Mutations in a minibinder against ureidoglycolate hydrolase

The target is ureidoglycolate hydrolase from Alphaproteobacteria, possibly a single domain of the enzyme.

Target sequence: MMQSVAIQSGISSDRFAPYGAIIDRPAQPGDRAFYSRWLGGEGLEPVFHVNNVPMTTMPALVNRLERHPHAAQCFVPLDVSRYLITVAPSRPDGSPDLEQVETFLVPGTLGVVYAPGVWHAGISVIDRAGAFAVLMWRGANDDDVFTDISPLQLMTEEGQV

Starting binder, 63 residues: MSLFDKYMKDLSPEEQKSVEKYMPQIVKVNLGLGLIKESDNYEDSPVFIKNFIKYYKQVKASQ

This is the structural model for those sequences.
């Protein structure tokens, strides 16, 4: 039996707070928003690169999750129309809680920060291919932790969009 | 014949029923995301049919 996850069309800081932060412009021109509290790690070095992500055909299947236990990971769209992020909290044994998976449809005007250790899928871009600037402090043992999961089908609810 | 009909014609009756089960799900998500419209002729769209076949194969491989 294949589980489905409803795509949420409205990401907000309140709903995303368990997983990290939304990178957004401040409300007023001239203001600054700071995300530096997410950055760094003892003994780690910054890695700043760009991913060019091919378009995902819909529906998407998620069959693998990953987490980075020692650092946050920032994604800033460069030329992205819309994208999907899938996140899950950890159970007490550290495995992903697949009953609490959430998927968000994010406009290309917003970036995201995944907090250290948050389970997430690879980003799916829709409409067209798109690129992200990616920043993470690296160098720890077990920087990347992966787990295969029973496939999750990313679906829309009635009347969505 | 539509592109979908051409894809279907070489499948067994069992596979044809399986494919027909998944088509509504794929249409629903694409409509909900605005990737297609109600007025589109999806069965004759090369892009849509290519994407449908890719998704269907992923689902079958996961079972």
């Amino acid at each position: 039996m294949m589980q489905s996850v409803a795509i949420q069309s409205g990401i907000s800081s309140d709903r995303f707070a368990p997983y990290g932060a939304i990178i957004d412009r401040p409300a007023q021109p001239g203001d600054r928003a700071f995300y530096s509290r997410w950055l760094g790690g003892e003994g780690l070095e910054p890695v700043f690169h760009v991913n060019n992500v091919p378009m995902t055909t819909m529906p998407a299947l998620v069959n693998r999750l990953e987490r980075h236990p020692h650092a946050a990971q920032c994604f800033v769209p460069l030329d992205v129309s819309r994208y999907l992020i899938t996140v899950a909290p950890s159970r007490p044994d550290g495995s992903p809680d697949l009953e609490q998976v959430e998927t968000f449809l994010v406009p290309g005007t917003l970036g995201v920060v995944y907090a250290p250790g948050v389970w997430h899928a690879g980003i799916s871009v829709i409409d067209r291919a798109g690129a992200f600037a990616v920043l993470m402090w690296r160098g720890a043992n077990d920087d990347d932790v992966f787990t295969d999961i029973s496939p999750l089908q990313l679906m829309t609810e009635e009347g969505q969009v | 014949m539509s592109l979908f009909d051409k894809y279907m014609k070489d499948l067994s009756p069992e596979e044809q029923k399986s494919v027909e089960k998944y088509m509504p799900q794929i249409v629903k998500v694409n409509l909900g995301l605005g990737l297609i419209k109600e007025s589109d002729n999806y069965e004759d769209s090369p892009v849509f049919i290519k994407n449908f076949i890719k998704y269907y194969k992923q689902v079958k491989a996961s079972q």

The site combines loop residues, including Thr57, Met58, Pro59 and Thr156, with strand residues such as Leu61, Arg82, Gln153 and Met155. The binder meets it with its second and third helices and an intervening loop.

All structures and effects on binding described here are computed, not measured. Each mutant is built on and compared with the template, the best design so far, initially the starting binder. Mutations are always in the binder, and the residues they contact belong to the target.

The first mutant is Leu33Phe/Leu35Phe/Tyr55His. Leu33 rests against Met58, Ile126 and Thr156, and its backbone hydrogen-bonds to Arg82. Leu35 also touches Met58, while Tyr55 lies on Pro59, Leu61 and Gln153, hydrogen-bonding to the last. The combination is predicted to reduce affinity. No reliable bound structure emerges; crowding around Met58 and the loss of the tyrosine are both possible causes.

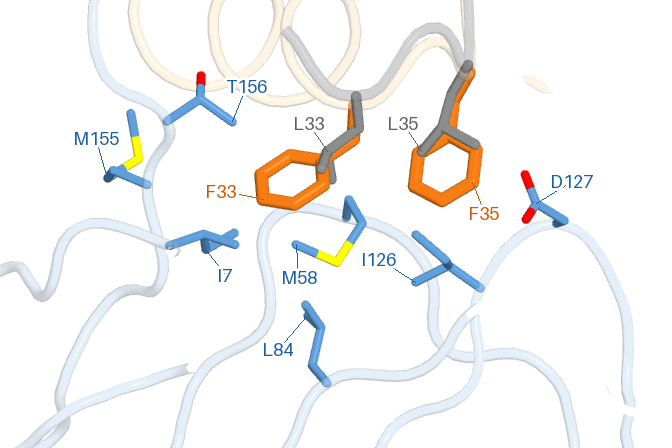
Leu33Phe and Leu35Phe overlaid on the template pose near target Met58, Ile126 and Thr156, with old side chains gray, new ones orange and target residues blue. Each close-up shows one of several predicted models, with close polar atoms joined by dashes; a bond that most other predictions lack is treated as absent in the text.

Leu33Tyr changes only the helix 2 leucine that sits against Met58, Ile126 and Thr156. Predicted binding deteriorates versus the template. The mutant cannot be placed with confidence, which suggests that this spot suits a flexible, branched aliphatic side chain better than a rigid ring with a hydroxyl.

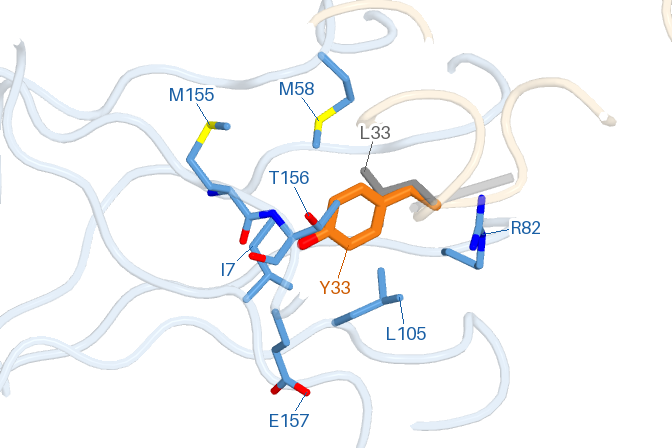
Leu33Tyr with target Met58, Arg82 and Thr156.

In Lys28Gln/Asn30Thr/Gly34Val/Ser62Ile, the original Lys28 hydrogen-bonds through its backbone to Thr156, Asn30 bonds to the backbone of Met58, and Ser62 touches Pro151. Gly34 has no steady partner. Introducing these mutations lowers the computed affinity and leaves the pose uncertain. Threonine may be too short to replace the asparagine's bond, or valine may strain a loop that relies on glycine's flexibility.

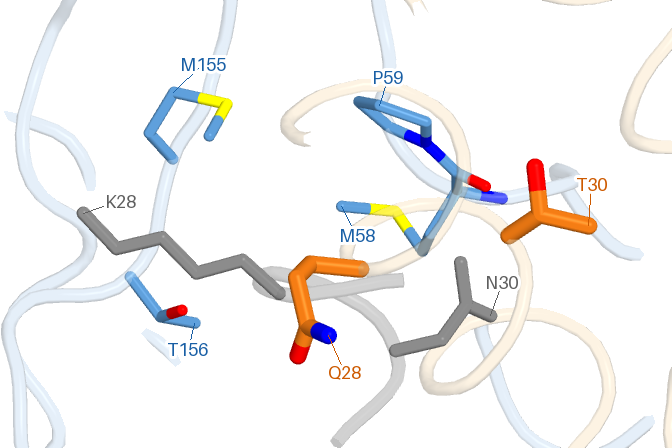
Lys28Gln and Asn30Thr superposed on the template pose beside target Met58, Pro59 and Thr156.

Lys28Arg keeps the positive charge at the helix 2 position whose backbone bonds to Thr156. For modelled binding, it is harmful, and no dependable complex results. Arginine could make the same backbone bond, so the contacts do not explain the loss.

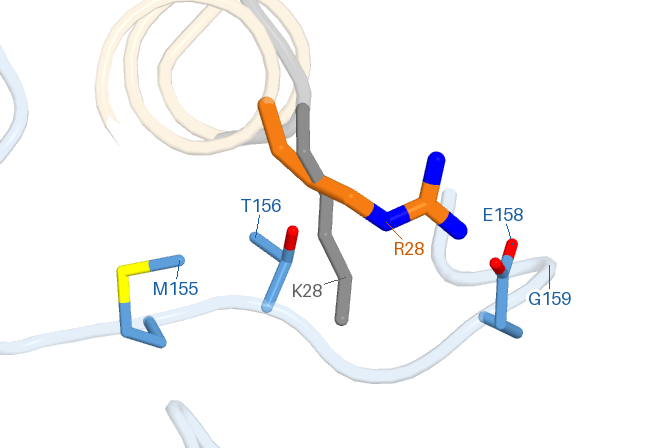
Lys28Arg overlaid on the template pose near target Met155, Thr156 and Glu158.

Gln25Met/Val29Met/Leu33Thr/Ser62Met replaces Gln25, which hydrogen-bonds to Gln153, and Val29, which nestles among Met58, Pro59 and Met155. It also alters the Leu33 contact with Met58 and the Ser62 contact with Pro151. The set is affinity-reducing in the prediction, with no settled binding mode. Methionine may overfill the valine's space, and threonine offers less nonpolar surface than leucine, but the effects cannot be separated.

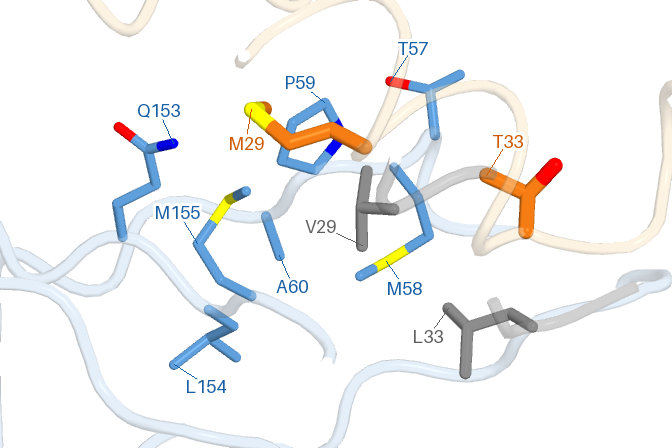
Leu33Thr and Val29Met laid onto the template pose by target Met58, Pro59 and Met155.

Val29Ile/Asn51Gln/Tyr55Phe makes conservative changes to the valine beside Met58 and Pro59, the helix 3 asparagine resting on Thr57, and the tyrosine bonded to Gln153. Binding is expected to weaken relative to the template. The binder's position is unresolved. Phenylalanine lacks the hydrogen-bonding hydroxyl, and an extra carbon at either other position might disturb a close fit.

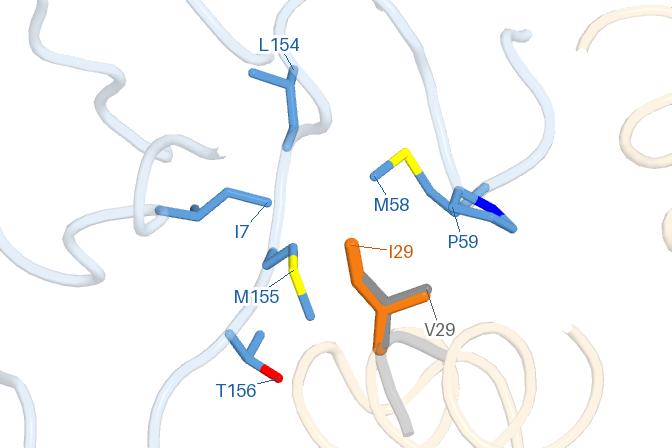
Val29Ile with target Met58, Pro59 and Met155.

Gln25Leu/Val29Ser/Gly32Gln/Asn51Gln again changes the partners of Gln153, Pro59 and Thr57, along with Gly32, which only grazes Thr156, Gln160 and Val161. These mutations decrease the predicted affinity, and the mutant has no convincing placement. One plausible cause is that a small, polar serine leaves the nonpolar patch under the valine poorly covered.

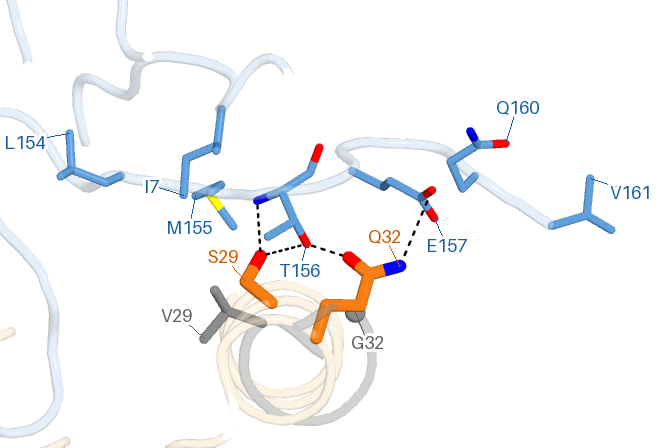
Val29Ser and Gly32Gln near target Met155, Thr156, Gln160 and Val161.

Val29Lys/Asn30Tyr/Tyr55Arg acts around target Met58 and Pro59, where the valine and tyrosine pack and the asparagine bonds to the backbone. The computed effect on binding is harmful. No trustworthy pose is found, perhaps because charged side chains now face a largely nonpolar surface and the asparagine's amide is gone.

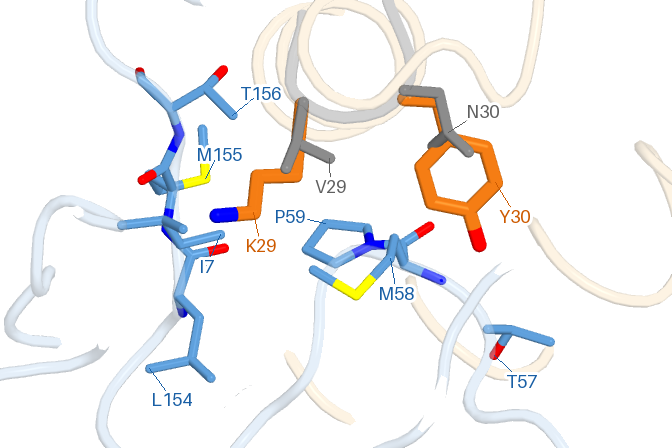
Val29Lys and Asn30Tyr superposed on the template pose near target Met58, Pro59 and Met155.

Lys28Val/Leu33Ala/Asn51Thr/Gln58His changes residues that meet Thr156, Met58 and Thr57, plus binder Gln58, which brushes Leu61. The prediction classes it as affinity-reducing, with the docking left in doubt. Alanine would give up most of the leucine's packing, and valine and threonine are poorer helix formers; either could contribute.

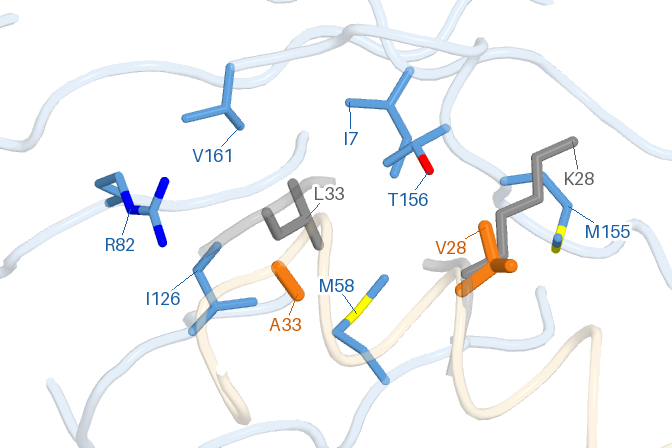
Leu33Ala and Lys28Val overlaid on the template pose with target Met58, Ile126 and Thr156.

Asn30Trp/Leu35Ala/Tyr55Phe replaces the asparagine and leucine that engage Met58 and the tyrosine that engages Gln153. Modelled binding falls below that of the template, and no clear complex forms. The mutant probably sacrifices both the original polar bonds and the loop's nonpolar packing.

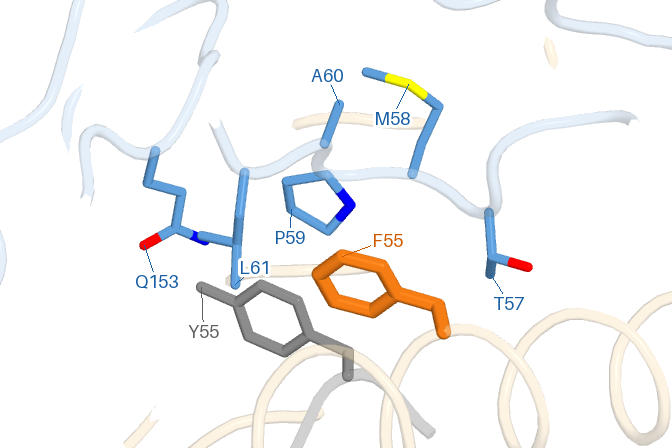
Tyr55Phe beside target Pro59, Leu61 and Gln153.

Lys28Glu/Leu35Tyr/Lys54Tyr reverses the charge next to Thr156, enlarges the loop residue on Met58, and replaces a lysine that only skims Thr57. Together these lower the expected affinity. Without a reliable pose the cause is open, although glutamate near the target's acidic Glu157 and Glu158 could be unfavorable, as could a ring in place of Leu35.

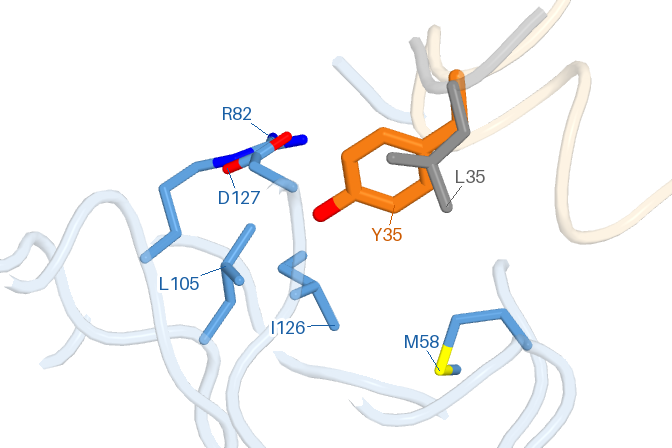
Leu35Tyr laid onto the template pose near target Met58, Arg82 and Ile126.

Leu35Gln swaps the loop leucine on Met58 for a polar side chain of similar size. It is predicted to be harmful to binding, and the binder's placement becomes uncertain. Since smaller and aromatic replacements also occur in weaker mutants, this position seems to need both the shape and the nonpolar character of leucine.

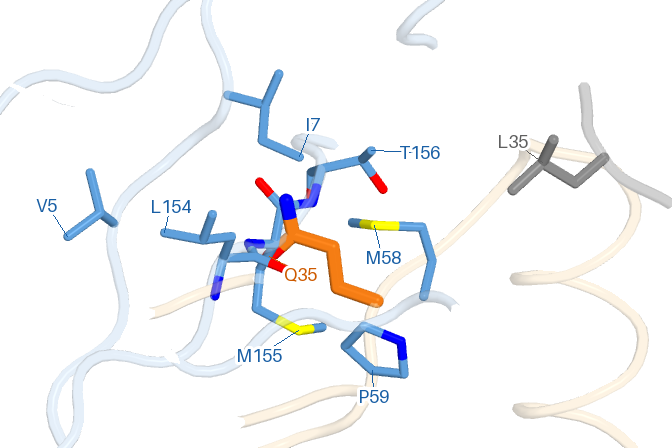
Leu35Gln overlaid on the template pose with target Met58, Pro59 and Met155.

Lys28Gly/Val29Ile/Tyr55His alters the lysine at Thr156, the valine among Met58, Pro59 and Met155, and the tyrosine across Pro59 and Leu61. The computed result is reduced affinity, with no well-defined pose. Glycine may loosen helix 2, while histidine may fall short of the tyrosine's reach to Gln153.

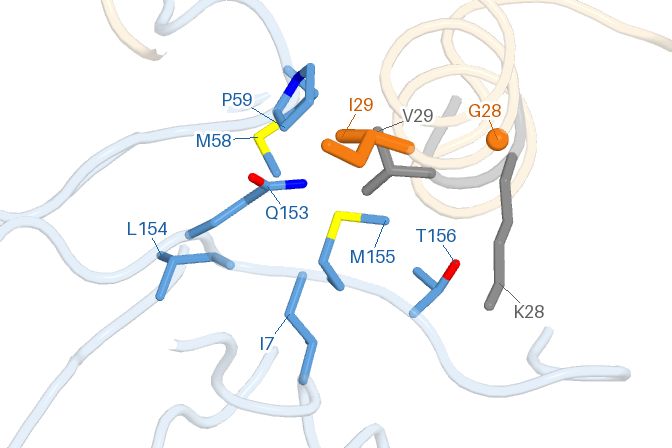
Val29Ile and Lys28Gly superposed on the template pose by target Met58, Met155 and Thr156.

Gln25Ile replaces the helix 2 glutamine that hydrogen-bonds to Gln153. Predicted binding improves greatly, and this mutant becomes the template. Ile25 gives up the bond and packs against Met155, likely extending the nonpolar contact made by Val29 one helical turn away. An exposed hydrogen bond competes with water and may be worth less than this packing. The earlier methionine and leucine at position 25 came with other changes, including loss of Val29, so their own effects are unknown.

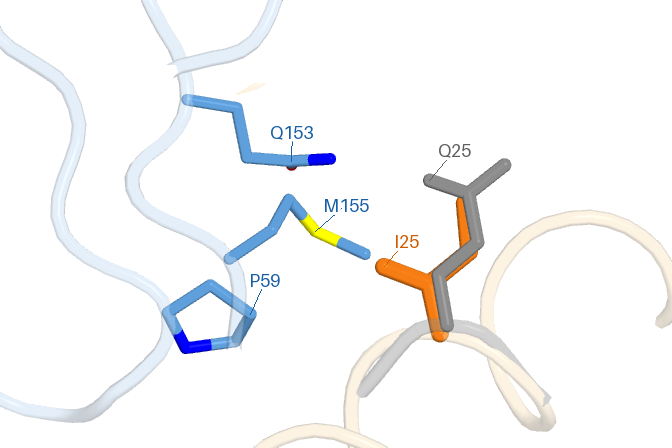
Gln25Ile with target Pro59, Gln153 and Met155.

In Glu20Arg/Ile26Ala/Tyr56Phe, only Ile26 has a steady target contact, with Pro59. Introducing the set increases the modelled affinity, and it is carried forward into the template. Ala26 still touches Pro59, while Arg20 and Phe56 make no lasting contact. The smaller, helix-favoring alanine might let helix 2 sit better, but no single mutation can be credited.

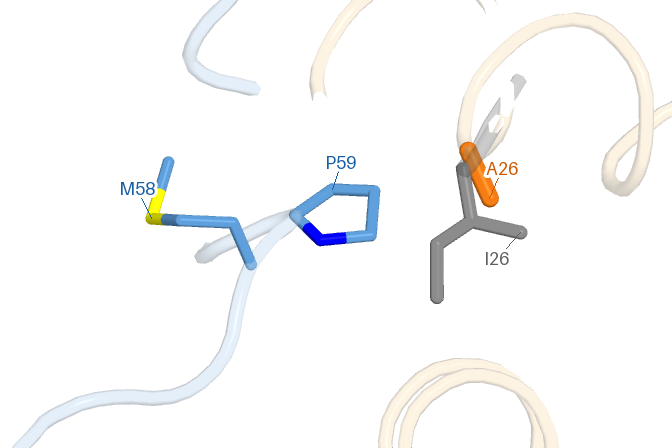
Ile26Ala beside target Met58 and Pro59.

Leu33Phe/Gly34Phe/Leu35His/Tyr55Asn changes both leucines on Met58, the non-contacting glycine between them, and the tyrosine on Pro59, Leu61 and Gln153. In this template Leu33 also reaches Ile7. The mutations are predicted to be very harmful to binding and yield no credible pose. Three consecutive rings may distort the end of helix 2 and the loop, while asparagine cannot cover the tyrosine's footprint.

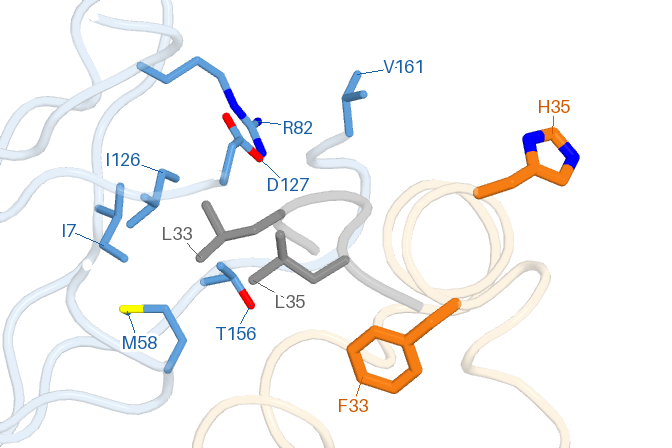
Leu33Phe and Leu35His overlaid on the template pose near target Ile7, Met58 and Arg82.

Lys6Glu/Met8Leu/Asp10Thr/Pro24Lys changes three residues in helix 1 and one in helix 2, none in steady contact with the target. The combination is predicted to enhance affinity and becomes the template. The new residues also stay off the target, and Leu33 loses its contact with Ile7, so the contacts do not account for the gain. Removing a proline could steady helix 2, but that is not tested alone.

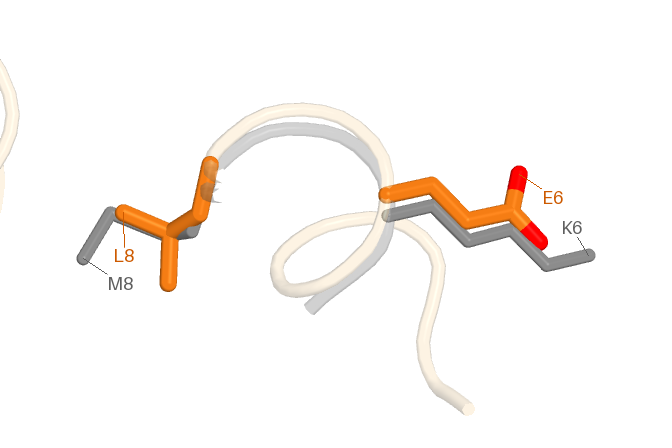
Lys6Glu and Met8Leu, with no target residue close enough to be drawn.

The best design overall is therefore Lys6Glu/Met8Leu/Asp10Thr/Glu20Arg/Pro24Lys/Gln25Ile/Ile26Ala/Tyr56Phe. It has a confidently modelled interface and is predicted to bind far better than the starting binder.

Final binder: MSLFDEYLKTLSPEEQKSVRKYMKIAVKVNLGLGLIKESDNYEDSPVFIKNFIKYFKQVKASQ

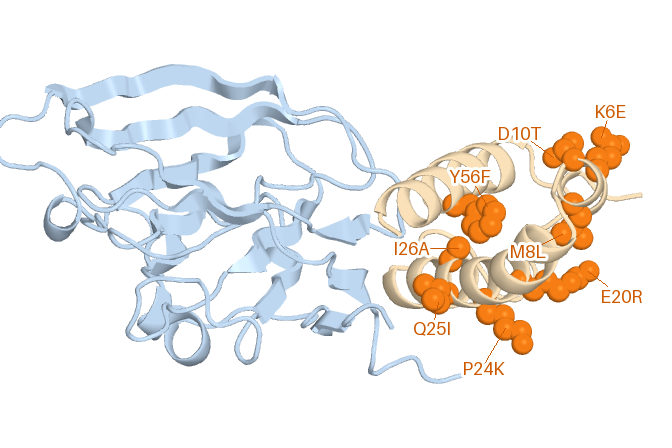
The final complex, with the target pale blue, the binder pale orange and side chains that differ from the start as orange spheres.

The predictions favor a binder that covers target Met58, Pro59 and Met155 with closely fitting aliphatic side chains. Binder Ile25 packs on Gln153 and Met155, Val29 sits among Met58, Pro59 and Met155, and Leu33 and Leu35 lie against Met58. Alanine is enough at position 26, beside Pro59. Isoleucine at 25 is the only gain traced to a single mutation.

Around this core, the favored design keeps the Asn30 bond to the Met58 backbone and the backbone bonds from Lys28 to Thr156 and from Leu33 to Arg82. Lys28 also packs on Met155. On helix 3, Tyr55 supplies a ring for Pro59 and Leu61 and a hydrogen bond to Gln153, with Asn51 on Thr57 and Ser62 on Pro151.

The clearest things to avoid, each predicted to weaken binding by itself, are tyrosine at 33, glutamine at 35 and arginine at 28. Every mutant that replaces Val29, Asn30 or Tyr55 also fares worse, though always alongside other changes, so keeping those residues is prudent but less firmly supported. Positions off the interface appear more open to change.